# Reshaping an antibody against a HicB family antitoxin

A lone tryptophan sits on a helix of this target, a type II toxin-antitoxin system HicB family antitoxin from Bacillota. Around it lie small alanines, a nearby strand and loops rich in acidic residues. The binder is an antibody Fv.

The target sequence, possibly one domain of the protein: MKTLNDYMKMAYRMEIVEDKEEGGYVVSYPDLPGCITCGETIEAAVANAVDAKKAWIEAALEEEIEIHEPDNLEEDSGPFKLRIPRSLHR

The starting design: VH: EVKLVESGGGLVQPGGSLKLSCATSGFTFRDFNMYWVRQNSEKRLEWVAFILRIGNITFYADIVKGRFTISRDNAKNTLYLQMSRLKSEDTAMYYCTRESETKLGPHISRGYLEDWGQGTLVTVSA VL: DIQMTQTTSSLSASLGDRVTISCRASQDIYKYLNWYQQKPDGTVKLLIFYASRLHSGVPSRFSGSGSGTDYSLTISNLEQEDIATYFCQQAYNQELTFGGGTKLEIL

The two are predicted to dock like this:
Amino acid sequence: MKTLNDYMKMAYRMEIVEDKEEGGYVVSYPDLPGCITCGETIEAAVANAVDAKKAWIEAALEEEIEIHEPDNLEEDSGPFKLRIPRSLHR
Amino acid sequence: EVKLVESGGGLVQPGGSLKLSCATSGFTFRDFNMYWVRQNSEKRLEWVAFILRIGNITFYADIVKGRFTISRDNAKNTLYLQMSRLKSEDTAMYYCTRESETKLGPHISRGYLEDWGQGTLVTVSA
Amino acid sequence: DIQMTQTTSSLSASLGDRVTISCRASQDIYKYLNWYQQKPDGTVKLLIFYASRLHSGVPSRFSGSGSGTDYSLTISNLEQEDIATYFCQQAYNQELTFGGGTKLEIL
């Protein structure tokens, strides 16, 4: 049985999107359904995202909900994946 | 008793605008994430929009993005949906829904819709 | 997006029967699957969440099961009040999607 600390060490991908119209940043975890937050700066948004991840996993463990582990795929599994774009996908 | 009462529906021309309201009572509104879901004449249910309880994070179905704006007034315990550039495809019964309370924190959503209002009908016809 | 399919659009049964309504997702949704009941008057109620957990106040004759892409709702000992349309809905991502619904009629 994995613990909160075990999951917090796993490499869950963050997606960060700038909201240029209202300002600030929205952060989500694709592999943690519904785990999403924001902040006025990237630093604040990421800090809030770490807190949100912890809260998500704590609740899932308490409710005995399956926690999806992050995809552990090989880096160069396809011919078109050479670089991560500077902007995030959504 | 949890109550969600939608209003503001009606008949509108294509390209028109309409603002829906959802008056809530029986719970601490500011603590809950809220959704709009619609049901078309073929009885298909479609998610429309989502707003976190803090009000700064919103998501929209692709088919309404840029035309609809979800908002909330926590002081008035009211959820809103501003609809613009309406199309015939937007004809539907619009439901205000409340996500169940969770221990996941203020920035988390589980996407299960515990309470639904009675709906308000929007008809877009030429 | 994740497509939810209820291949049976209409189902007829008798009082006291046991019926099963199926729902298939276009991808694994890890039990993030909910069931809703819509009565003929249009009222909608949550029945089952997380594939198999009974929502508070829902009669125990309702049950849910499944994993991966295949899910089902079972109604035992049908009663007149069970006349309704039943929808599945995935909550694996923010783009919530619903099945087309299964209308239950009692003969």
């Amino acid at each position: 049985m994995k613990t909160l600390n075990d999951y917090m060490k796993m490499a869950y991908r963050m997606e960060i999107v700038e909201d240029k119209e209202e300002g600030g940043y929205v952060v989500s975890y694709p592999d943690l359904p519904g785990c999403i937050t924001c902040g006025e700066t990237i630093e604040a948004a990421v800090a809030n995202a770490v807190d949100a991840k912890k809260a998500w996993i704590e609740a899932a463990l308490e409710e005995e909900i399956e926690i999806h582990e992050p995809d552990n795929l090989e880096e160069d599994s396809g011919p078109f994946k050479l670089r991560i774009p500077r902007s995030l996908h959504r | 008793e949890v109550k969600l009462v939608e209003s503001g529906g009606g008949l509108v021309q294509p390209g028109g605008s309409l603002k829906l309201s959802c008056a809530t009572s029986g719970f601490t509104f500011r603590d809950f994430n809220m959704y709009w879901v619609r049901q078309n004449s073929e009885k298909r249910l479609e998610w429309v929009a989502f707003i976190l309880r803090i009000g700064n994070i919103t998501f929209y179905a692709d088919i309404v993005k840029g035309r609809f704006t979800i908002s909330r007034d926590n002081a008035k315990n009211t959820l809103y949906l501003q609809m613009s550039r309406l199309k015939s495809e937007d004809t539907a019964m619009y439901y205000c829904t409340r996500e169940s309370e969770t221990k996941l924190g203020p920035h988390i959503s589980r996407g299960y819709l515990e309470d639904w209002g009675q709906g308000t009908l929007v008809t877009v016809s030429a | 997006d994740i497509q939810m399919t209820q291949t049976t659009s209409s189902l007829s049964a008798s009082l006291g029967d046991r019926v099963t309504i199926s729902c298939r997702a276009s991808q694994d949704i890890y039990k993030y699957l909910n069931w809703y009941q819509q009565k003929p008057d249009g009222t909608v109620k949550l029945l089952i969440f997380y594939a198999s957990r009974l929502h508070s106040g829902v009669p125990s004759r309702f049950s849910g099961s499944g994993s991966g892409t295949d899910y089902s709702l079972t109604i035992s000992n049908l009663e007149q009040e069970d006349i309704a349309t039943y929808f599945c809905q995935q909550a694996y991502n923010q783009e919530l999607t619903f099945g087309g619904g299964t209308k239950l009629e009692i003969l």

All structures and outcomes here are model predictions, and none comes from an experiment. Numbering runs sequentially along each chain, without an antibody numbering scheme. Antibody residues are marked heavy-chain or light-chain, and the others belong to the target. Each mutant is built on the best design so far and compared with it.

1. Heavy-chain N56T changes a CDR-H2 asparagine that grazes Glu22. Light-chain Y50R replaces a CDR-L2 tyrosine that rests on Ile65 and hydrogen-bonds to the Glu66 backbone. The mutant is expected to be a much weaker binder and is discarded. It cannot be placed reliably on the target, so its contacts are unknown. Losing a ring against Ile65 is one possible cause.

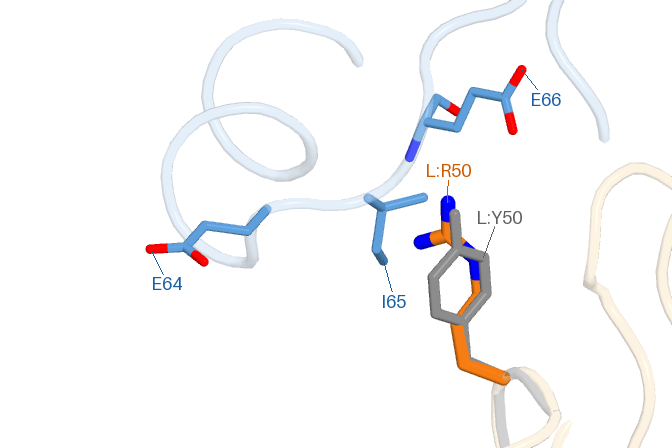
Light-chain Y50R, overlaid on the earlier complex near Glu64, Ile65 and Glu66, with the old side chain gray, the new one orange and the target blue. Here and below, any dashes link polar atoms that lie close in one sampled model; the description keeps to bonds found in a majority of the models.

2. Heavy-chain L52Y alters a leucine with no lasting target contact, while heavy-chain I108Y replaces a CDR-H3 isoleucine nestled against Cys35 and Trp56. The pair is predicted to be deleterious and is dropped. Again no dependable binding geometry emerges. Tyrosine may be too bulky for the space beside Trp56, though either substitution could be responsible.

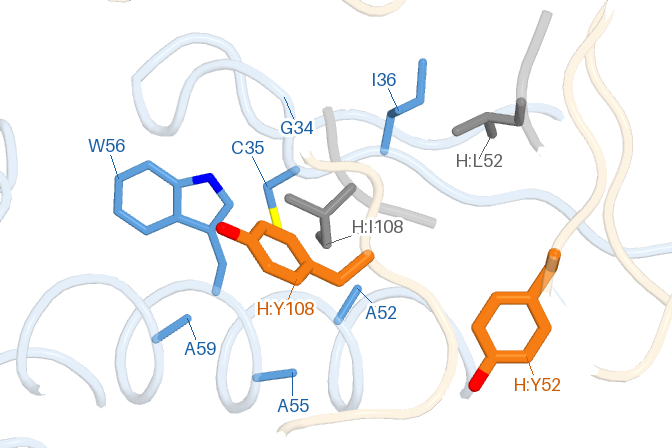
Heavy-chain I108Y and L52Y, with target residues including Cys35, Ile36 and Trp56.

3. Light-chain Y92W enlarges a CDR-L3 ring that lies against Pro33. This mutant is predicted to bind more tightly and becomes the best design so far. The tryptophan keeps Pro33 and also reaches Asp31 and His68, although light-chain Tyr32 loses touch with Ile65. As the only substitution, it earns the credit, probably because its broader ring spans two target loops.

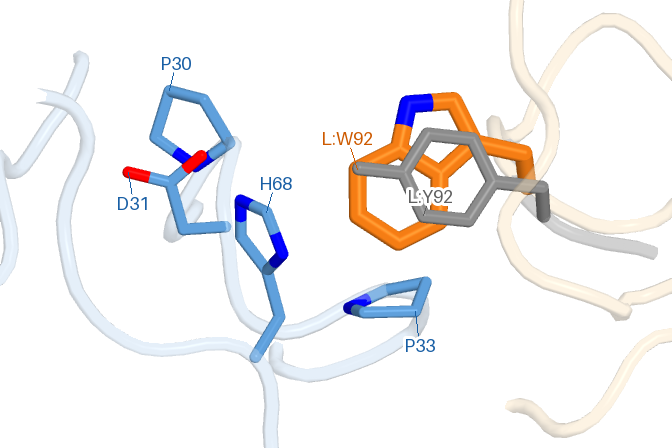
Light-chain Y92W beside Pro30, Asp31, Pro33 and His68.

4. Heavy-chain I57M replaces an isoleucine lying on Thr37 and Cys38 of the target strand. Heavy-chain H107T replaces a histidine that pairs its backbone with Ile36 and both touches and hydrogen-bonds to Thr37. The combination is expected to hurt and is set aside. Methionine keeps the same neighbors, while threonine retains the backbone pairing but trades the Thr37 hydrogen bond for one to the Ile36 backbone. That trade, or methionine's greater flexibility, may be the cost.

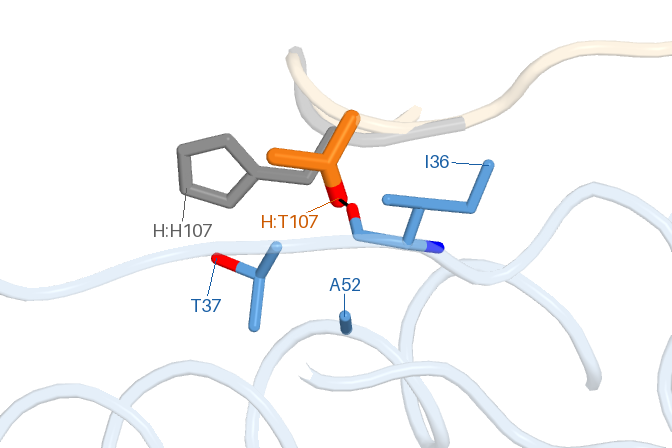
Heavy-chain H107T with Ile36, Thr37 and Ala52.

5. Heavy-chain K103N removes a lysine that forms a salt bridge with Glu62. Light-chain R53Y removes an arginine that hydrogen-bonds to the backbone of Glu63 and Glu64. Together they are predicted to destabilize the complex severely, and neither is kept. The mutant's placement is too uncertain to read, but giving up two positive charges beside this acidic stretch is a plausible explanation.

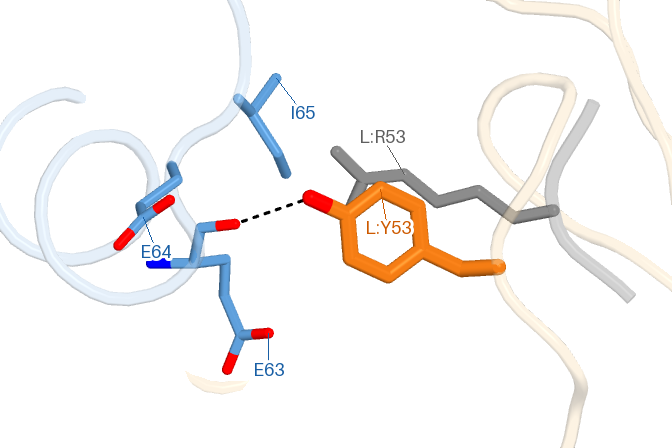
Light-chain R53Y near Glu63, Glu64 and Ile65.

6. Heavy-chain G111N and E114G alter CDR-H3 residues that make no regular contact with the target. The pair is predicted to be beneficial and is carried forward. Neither new residue engages the target either, but the antibody shifts, bringing heavy-chain Leu52 against Ile36 and heavy-chain Arg110 against Ile65. The effect seems indirect, perhaps from a reshaped loop or from less negative charge facing an acidic target.

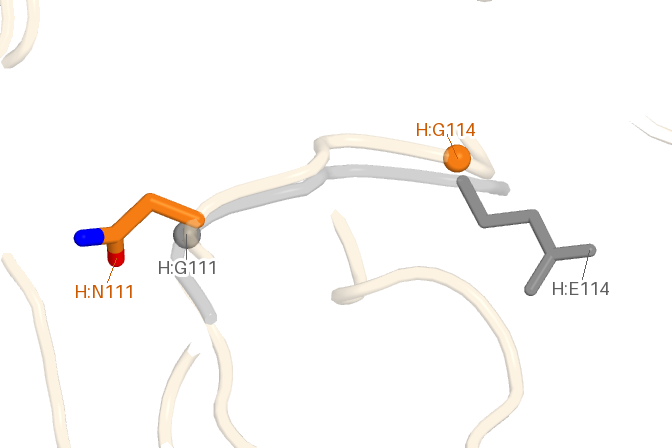
Heavy-chain G111N and E114G, with no target residue near enough to draw.

7. Heavy-chain F59P replaces a phenylalanine that covers Ile36, and heavy-chain S109W enlarges a serine whose backbone pairs with Gly34. A far weaker binder is expected, so the mutant is rejected. Proline makes no lasting contact. Tryptophan keeps the Gly34 bond and touches Gly34 and Ile36, but heavy-chain His107 loses its backbone pairing with Ile36. Stripping a ring from the strand and crowding its edge could both contribute.

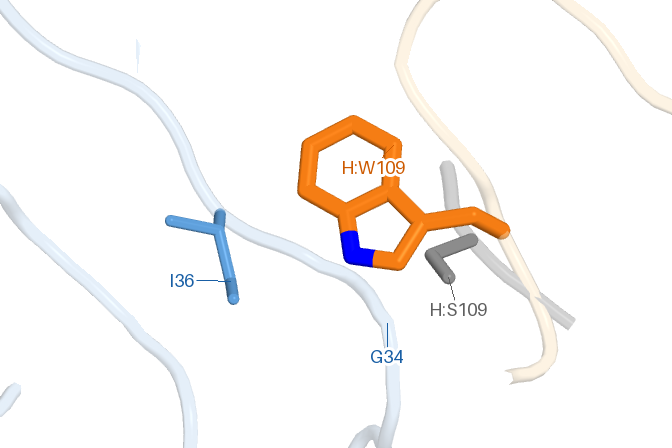
Heavy-chain S109W next to Gly34 and Ile36.

8. Light-chain W92Y restores tyrosine where tryptophan now touches Pro33 and His68, and light-chain Q94P changes a glutamine with no settled contact. The mutant is predicted to bind much more weakly and goes no further. Tyrosine reaches only Pro33, and heavy-chain Arg110 leaves Ile65. The smaller ring likely explains part of the loss, while proline, which stays off the target, may distort CDR-L3.

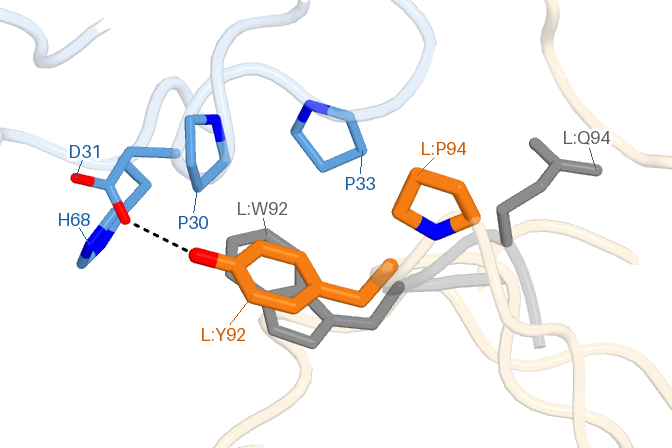
Light-chain W92Y and Q94P, with Pro30, Asp31, Pro33 and His68.

9. Heavy-chain I57W puts a large ring in place of the isoleucine on Thr37 and Cys38. Heavy-chain S109N changes the serine paired with Gly34. These substitutions are expected to hurt and are not retained. Asparagine preserves the backbone bond without adding anything, tryptophan touches only Cys38, and heavy-chain Arg110 again loses Ile65. A compact, branched side chain may fit the strand more closely than tryptophan does.

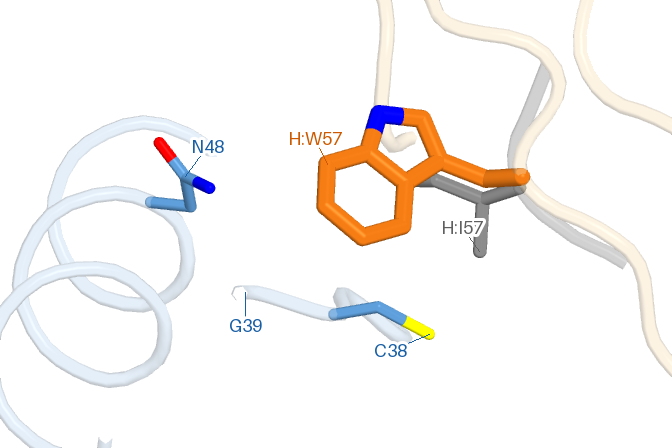
Heavy-chain I57W near Cys38, Gly39 and Asn48, with the earlier antibody overlaid on the new complex.

10. Heavy-chain Y112R replaces a tyrosine that brushes Ile65. Light-chain Y50R again removes the ring that contacts Ile65 and the Glu66 backbone. The result is predicted to be strongly deleterious and is abandoned, with no trustworthy arrangement of the complex. Both mutants carrying light-chain Arg50 behave this way, suggesting that positive charge cannot replace a ring here, even among glutamates.

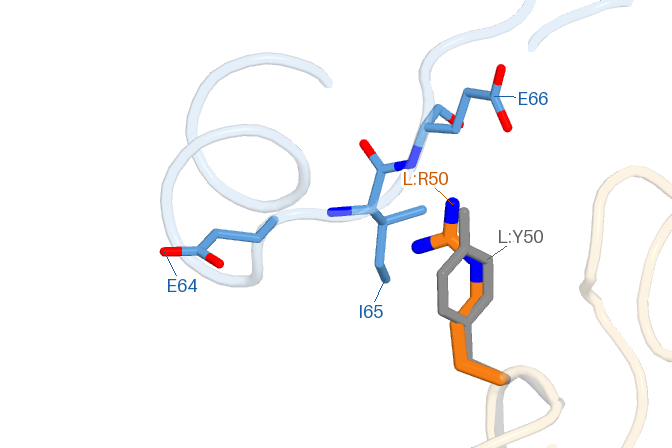
Light-chain Y50R overlaid on the earlier complex beside Glu64, Ile65 and Glu66.

11. Heavy-chain L104G removes a side chain that skims Ala59 and Glu63, and light-chain W92Y shrinks the ring on Pro33 and His68. The mutant is expected to be a weaker binder, so the best design so far stands. Glycine only grazes Ala55 and Ala59, and tyrosine once more misses His68. That lost reach fits the earlier comparisons, though a looser CDR-H3 may also matter.

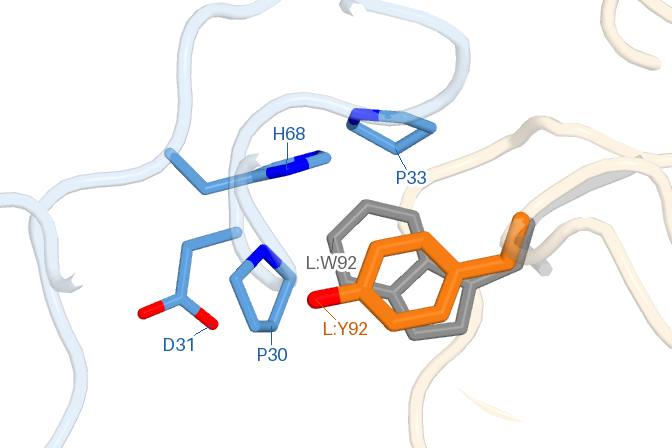
Light-chain W92Y with Pro30, Asp31, Pro33 and His68.

12. Heavy-chain S109T adds a methyl group to the serine paired with Gly34, and light-chain N93R lengthens a residue that has no consistent contact. The pair is predicted to stabilize the complex, and both are adopted. Threonine keeps the backbone bond and also nestles against Gly34, while arginine hydrogen-bonds to the Pro30 backbone. Each appears to add a contact without disturbing its neighbors, so the credit cannot be divided.

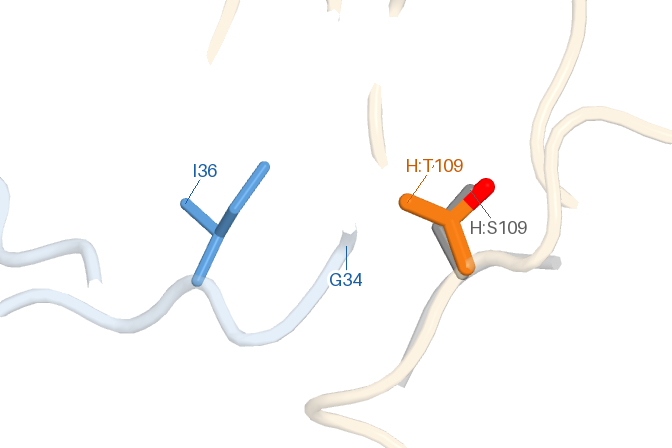
Heavy-chain S109T beside Gly34 and Ile36.

13. Heavy-chain T58K changes a CDR-H2 threonine that does not engage the target. Light-chain Y50W enlarges the tyrosine that rests on Ile65 and bonds to the Glu66 backbone. This combination is expected to help and becomes the best design so far. Lysine forms a salt bridge with Glu22, and tryptophan gives up the hydrogen bond but lies across both Ile65 and Glu66. The charge pair, the wider ring or both could explain the gain.

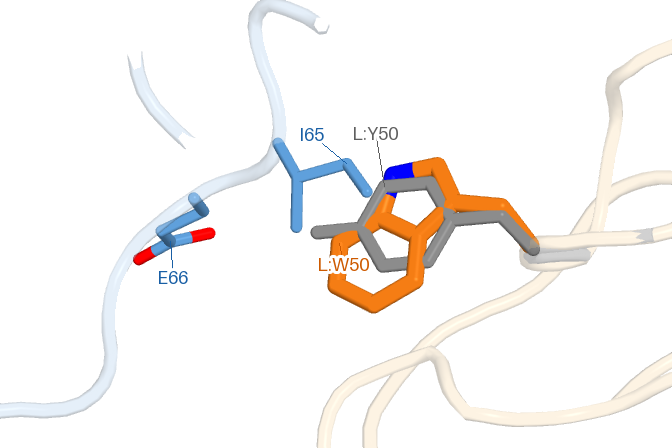
Light-chain Y50W with Ile65 and Glu66.

14. Heavy-chain I108Q makes a polar residue of the isoleucine now touching Ala55 and Trp56, while light-chain W50H shrinks the ring on Ile65 and Glu66. The mutant is predicted to bind more weakly and is dropped. Glutamine hydrogen-bonds to the Ala52 backbone but gives up the nonpolar contacts, and histidine covers only Ile65. Light-chain Arg93 also comes close to the like-charged Arg13. Reduced hydrophobic contact at both positions is a likely cause.

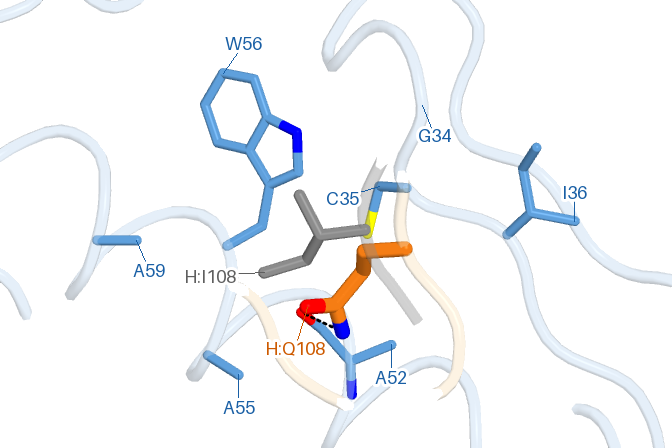
Heavy-chain I108Q among target residues including Ala52, Ala55 and Trp56.

15. Heavy-chain I108V shortens the isoleucine against Ala55 and Trp56. Light-chain R53Y replaces the arginine bonded to the Glu63 and Glu64 backbone. The pair is expected to hurt badly and is discarded. Valine still finds hydrophobic partners in Cys35, Ala52 and Trp56. Tyrosine moves to Ile65 and the Glu66 backbone, while light-chain Trp50 loses Glu66. Both mutants lacking this arginine fare very poorly, which points to its importance without isolating it.

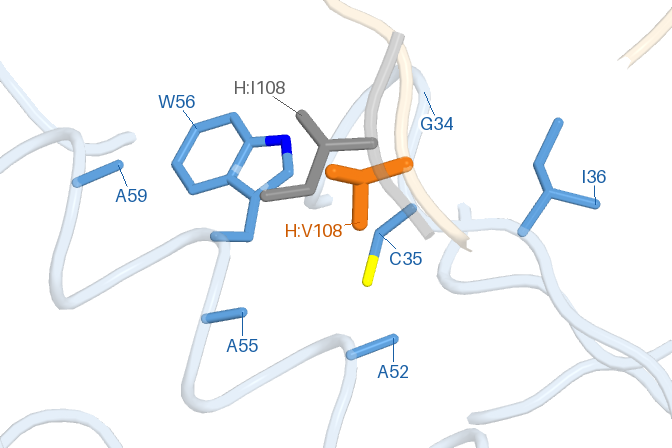
Heavy-chain I108V with target residues including Cys35, Ala52, Ala55 and Trp56.

16. Heavy-chain F50P replaces a phenylalanine in marginal contact with Ile36, and light-chain Y32F removes the hydroxyl from a CDR-L1 ring on Pro33. The substitutions are predicted to destabilize the complex and are left behind. Proline stays clear of the target, while the new phenylalanine keeps Pro33 and gains Trp56. These contacts do not explain the loss, though proline might disturb the antibody strand leading into CDR-H2.

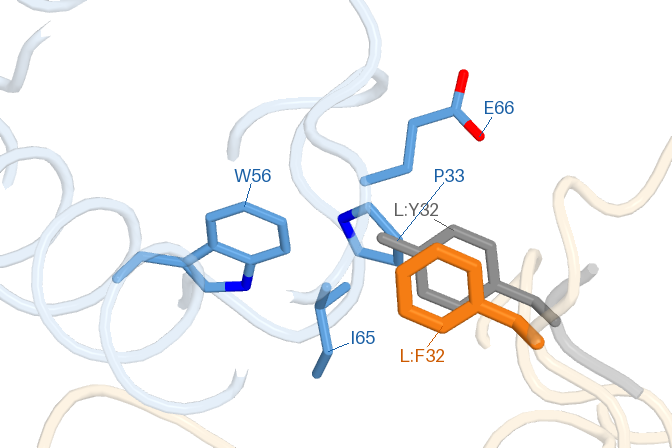
Light-chain Y32F near Pro33, Trp56, Ile65 and Glu66.

17. Light-chain Y30G deletes a ring that leans on His68, and light-chain W92F reduces the one spanning Asp31, Pro33 and His68. The mutant is expected to be a far weaker binder and is rejected. Glycine loses contact and phenylalanine holds only Pro33. Uncovering His68 from both sides probably outweighs a new salt bridge between light-chain Lys31 and Glu66.

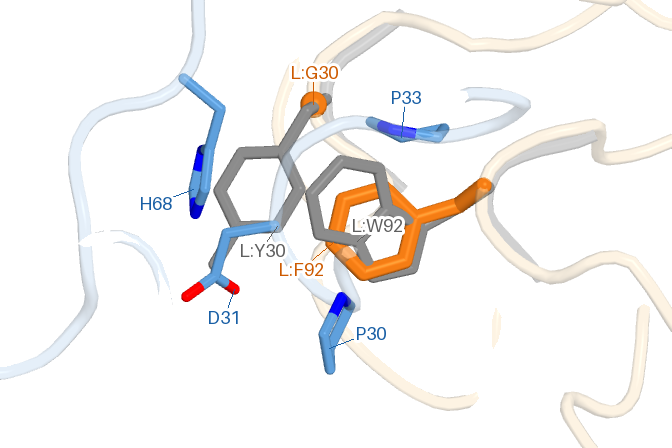
Light-chain W92F and Y30G, with Pro30, Asp31, Pro33 and His68.

18. Heavy-chain H107Y replaces the histidine that pairs with Ile36, hydrogen-bonds to Thr37 and touches Ala52. Heavy-chain I108L swaps the isoleucine on Ala55 and Trp56 for its isomer. The pair is predicted to be neutral and is not adopted. Tyrosine keeps the backbone pairing and still touches Thr37, but loses the side-chain hydrogen bond and Ala52. Leucine retains both neighbors and adds Cys35, so gains and losses may cancel.

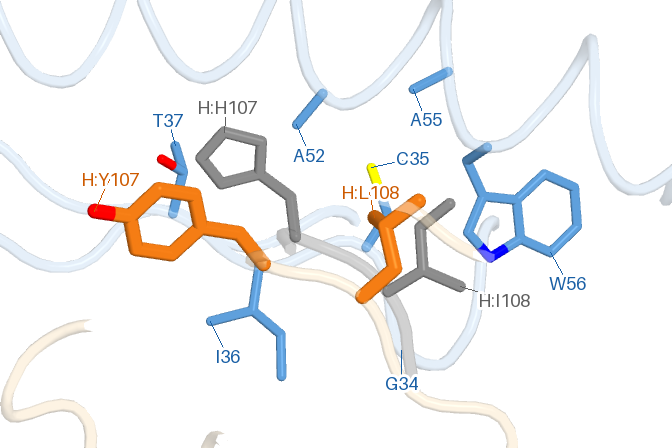
Heavy-chain H107Y and I108L, with target residues including Cys35, Ile36, Thr37, Ala55 and Trp56.

The best design overall is mutant 13, which is predicted to bind far more tightly than the starting design, through a confidently modelled interface. It carries heavy-chain T58K, S109T, G111N and E114G, and light-chain Y50W, Y92W and N93R.

Its sequence: VH: EVKLVESGGGLVQPGGSLKLSCATSGFTFRDFNMYWVRQNSEKRLEWVAFILRIGNIKFYADIVKGRFTISRDNAKNTLYLQMSRLKSEDTAMYYCTRESETKLGPHITRNYLGDWGQGTLVTVSA VL: DIQMTQTTSSLSASLGDRVTISCRASQDIYKYLNWYQQKPDGTVKLLIFWASRLHSGVPSRFSGSGSGTDYSLTISNLEQEDIATYFCQQAWRQELTFGGGTKLEIL

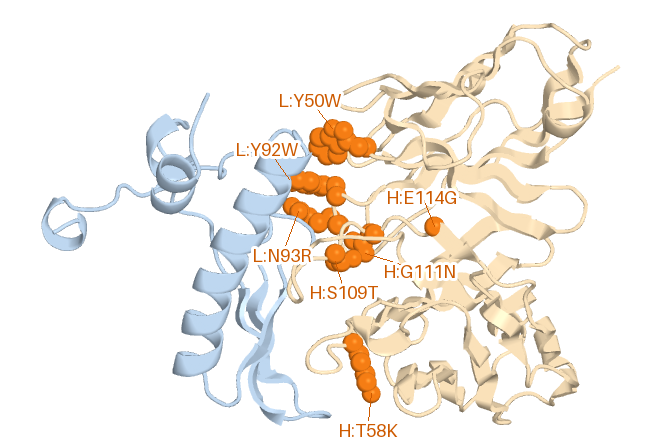
The whole final complex, with the target pale blue, the antibody pale orange and the side chains that differ from the start as orange spheres.

At the center of this site, the predictions favor a CDR-H3 that pairs its backbone with Gly34 and Ile36, with histidine (or perhaps tyrosine) at heavy-chain 107 and a compact threonine at heavy-chain 109. Ala55 and Trp56 appear to suit a medium-sized aliphatic residue, isoleucine or leucine, at heavy-chain 108. Heavy-chain Leu52, Ile57 and Phe59 supply hydrophobic cover for the strand.

On the target's loops, the predictions favor broad aromatic rings. Light-chain Trp92 across Asp31, Pro33 and His68 has the clearest support, joined by light-chain Trp50 on Ile65 and Glu66 and by light-chain Tyr30 and Tyr32. Positive residues belong where they find a partner: heavy-chain Lys58 at Glu22, heavy-chain Arg110 at Glu63, and light-chain Arg53 and Arg93 at the target backbone.

The predictions argue against shrinking those rings, putting arginine at light-chain 50 or removing it from light-chain 53. They also disfavor tyrosine or glutamine at heavy-chain 108, tryptophan at heavy-chain 57 or 109, and the prolines tried. Most of these warnings come from paired substitutions, so they are less certain for any single position.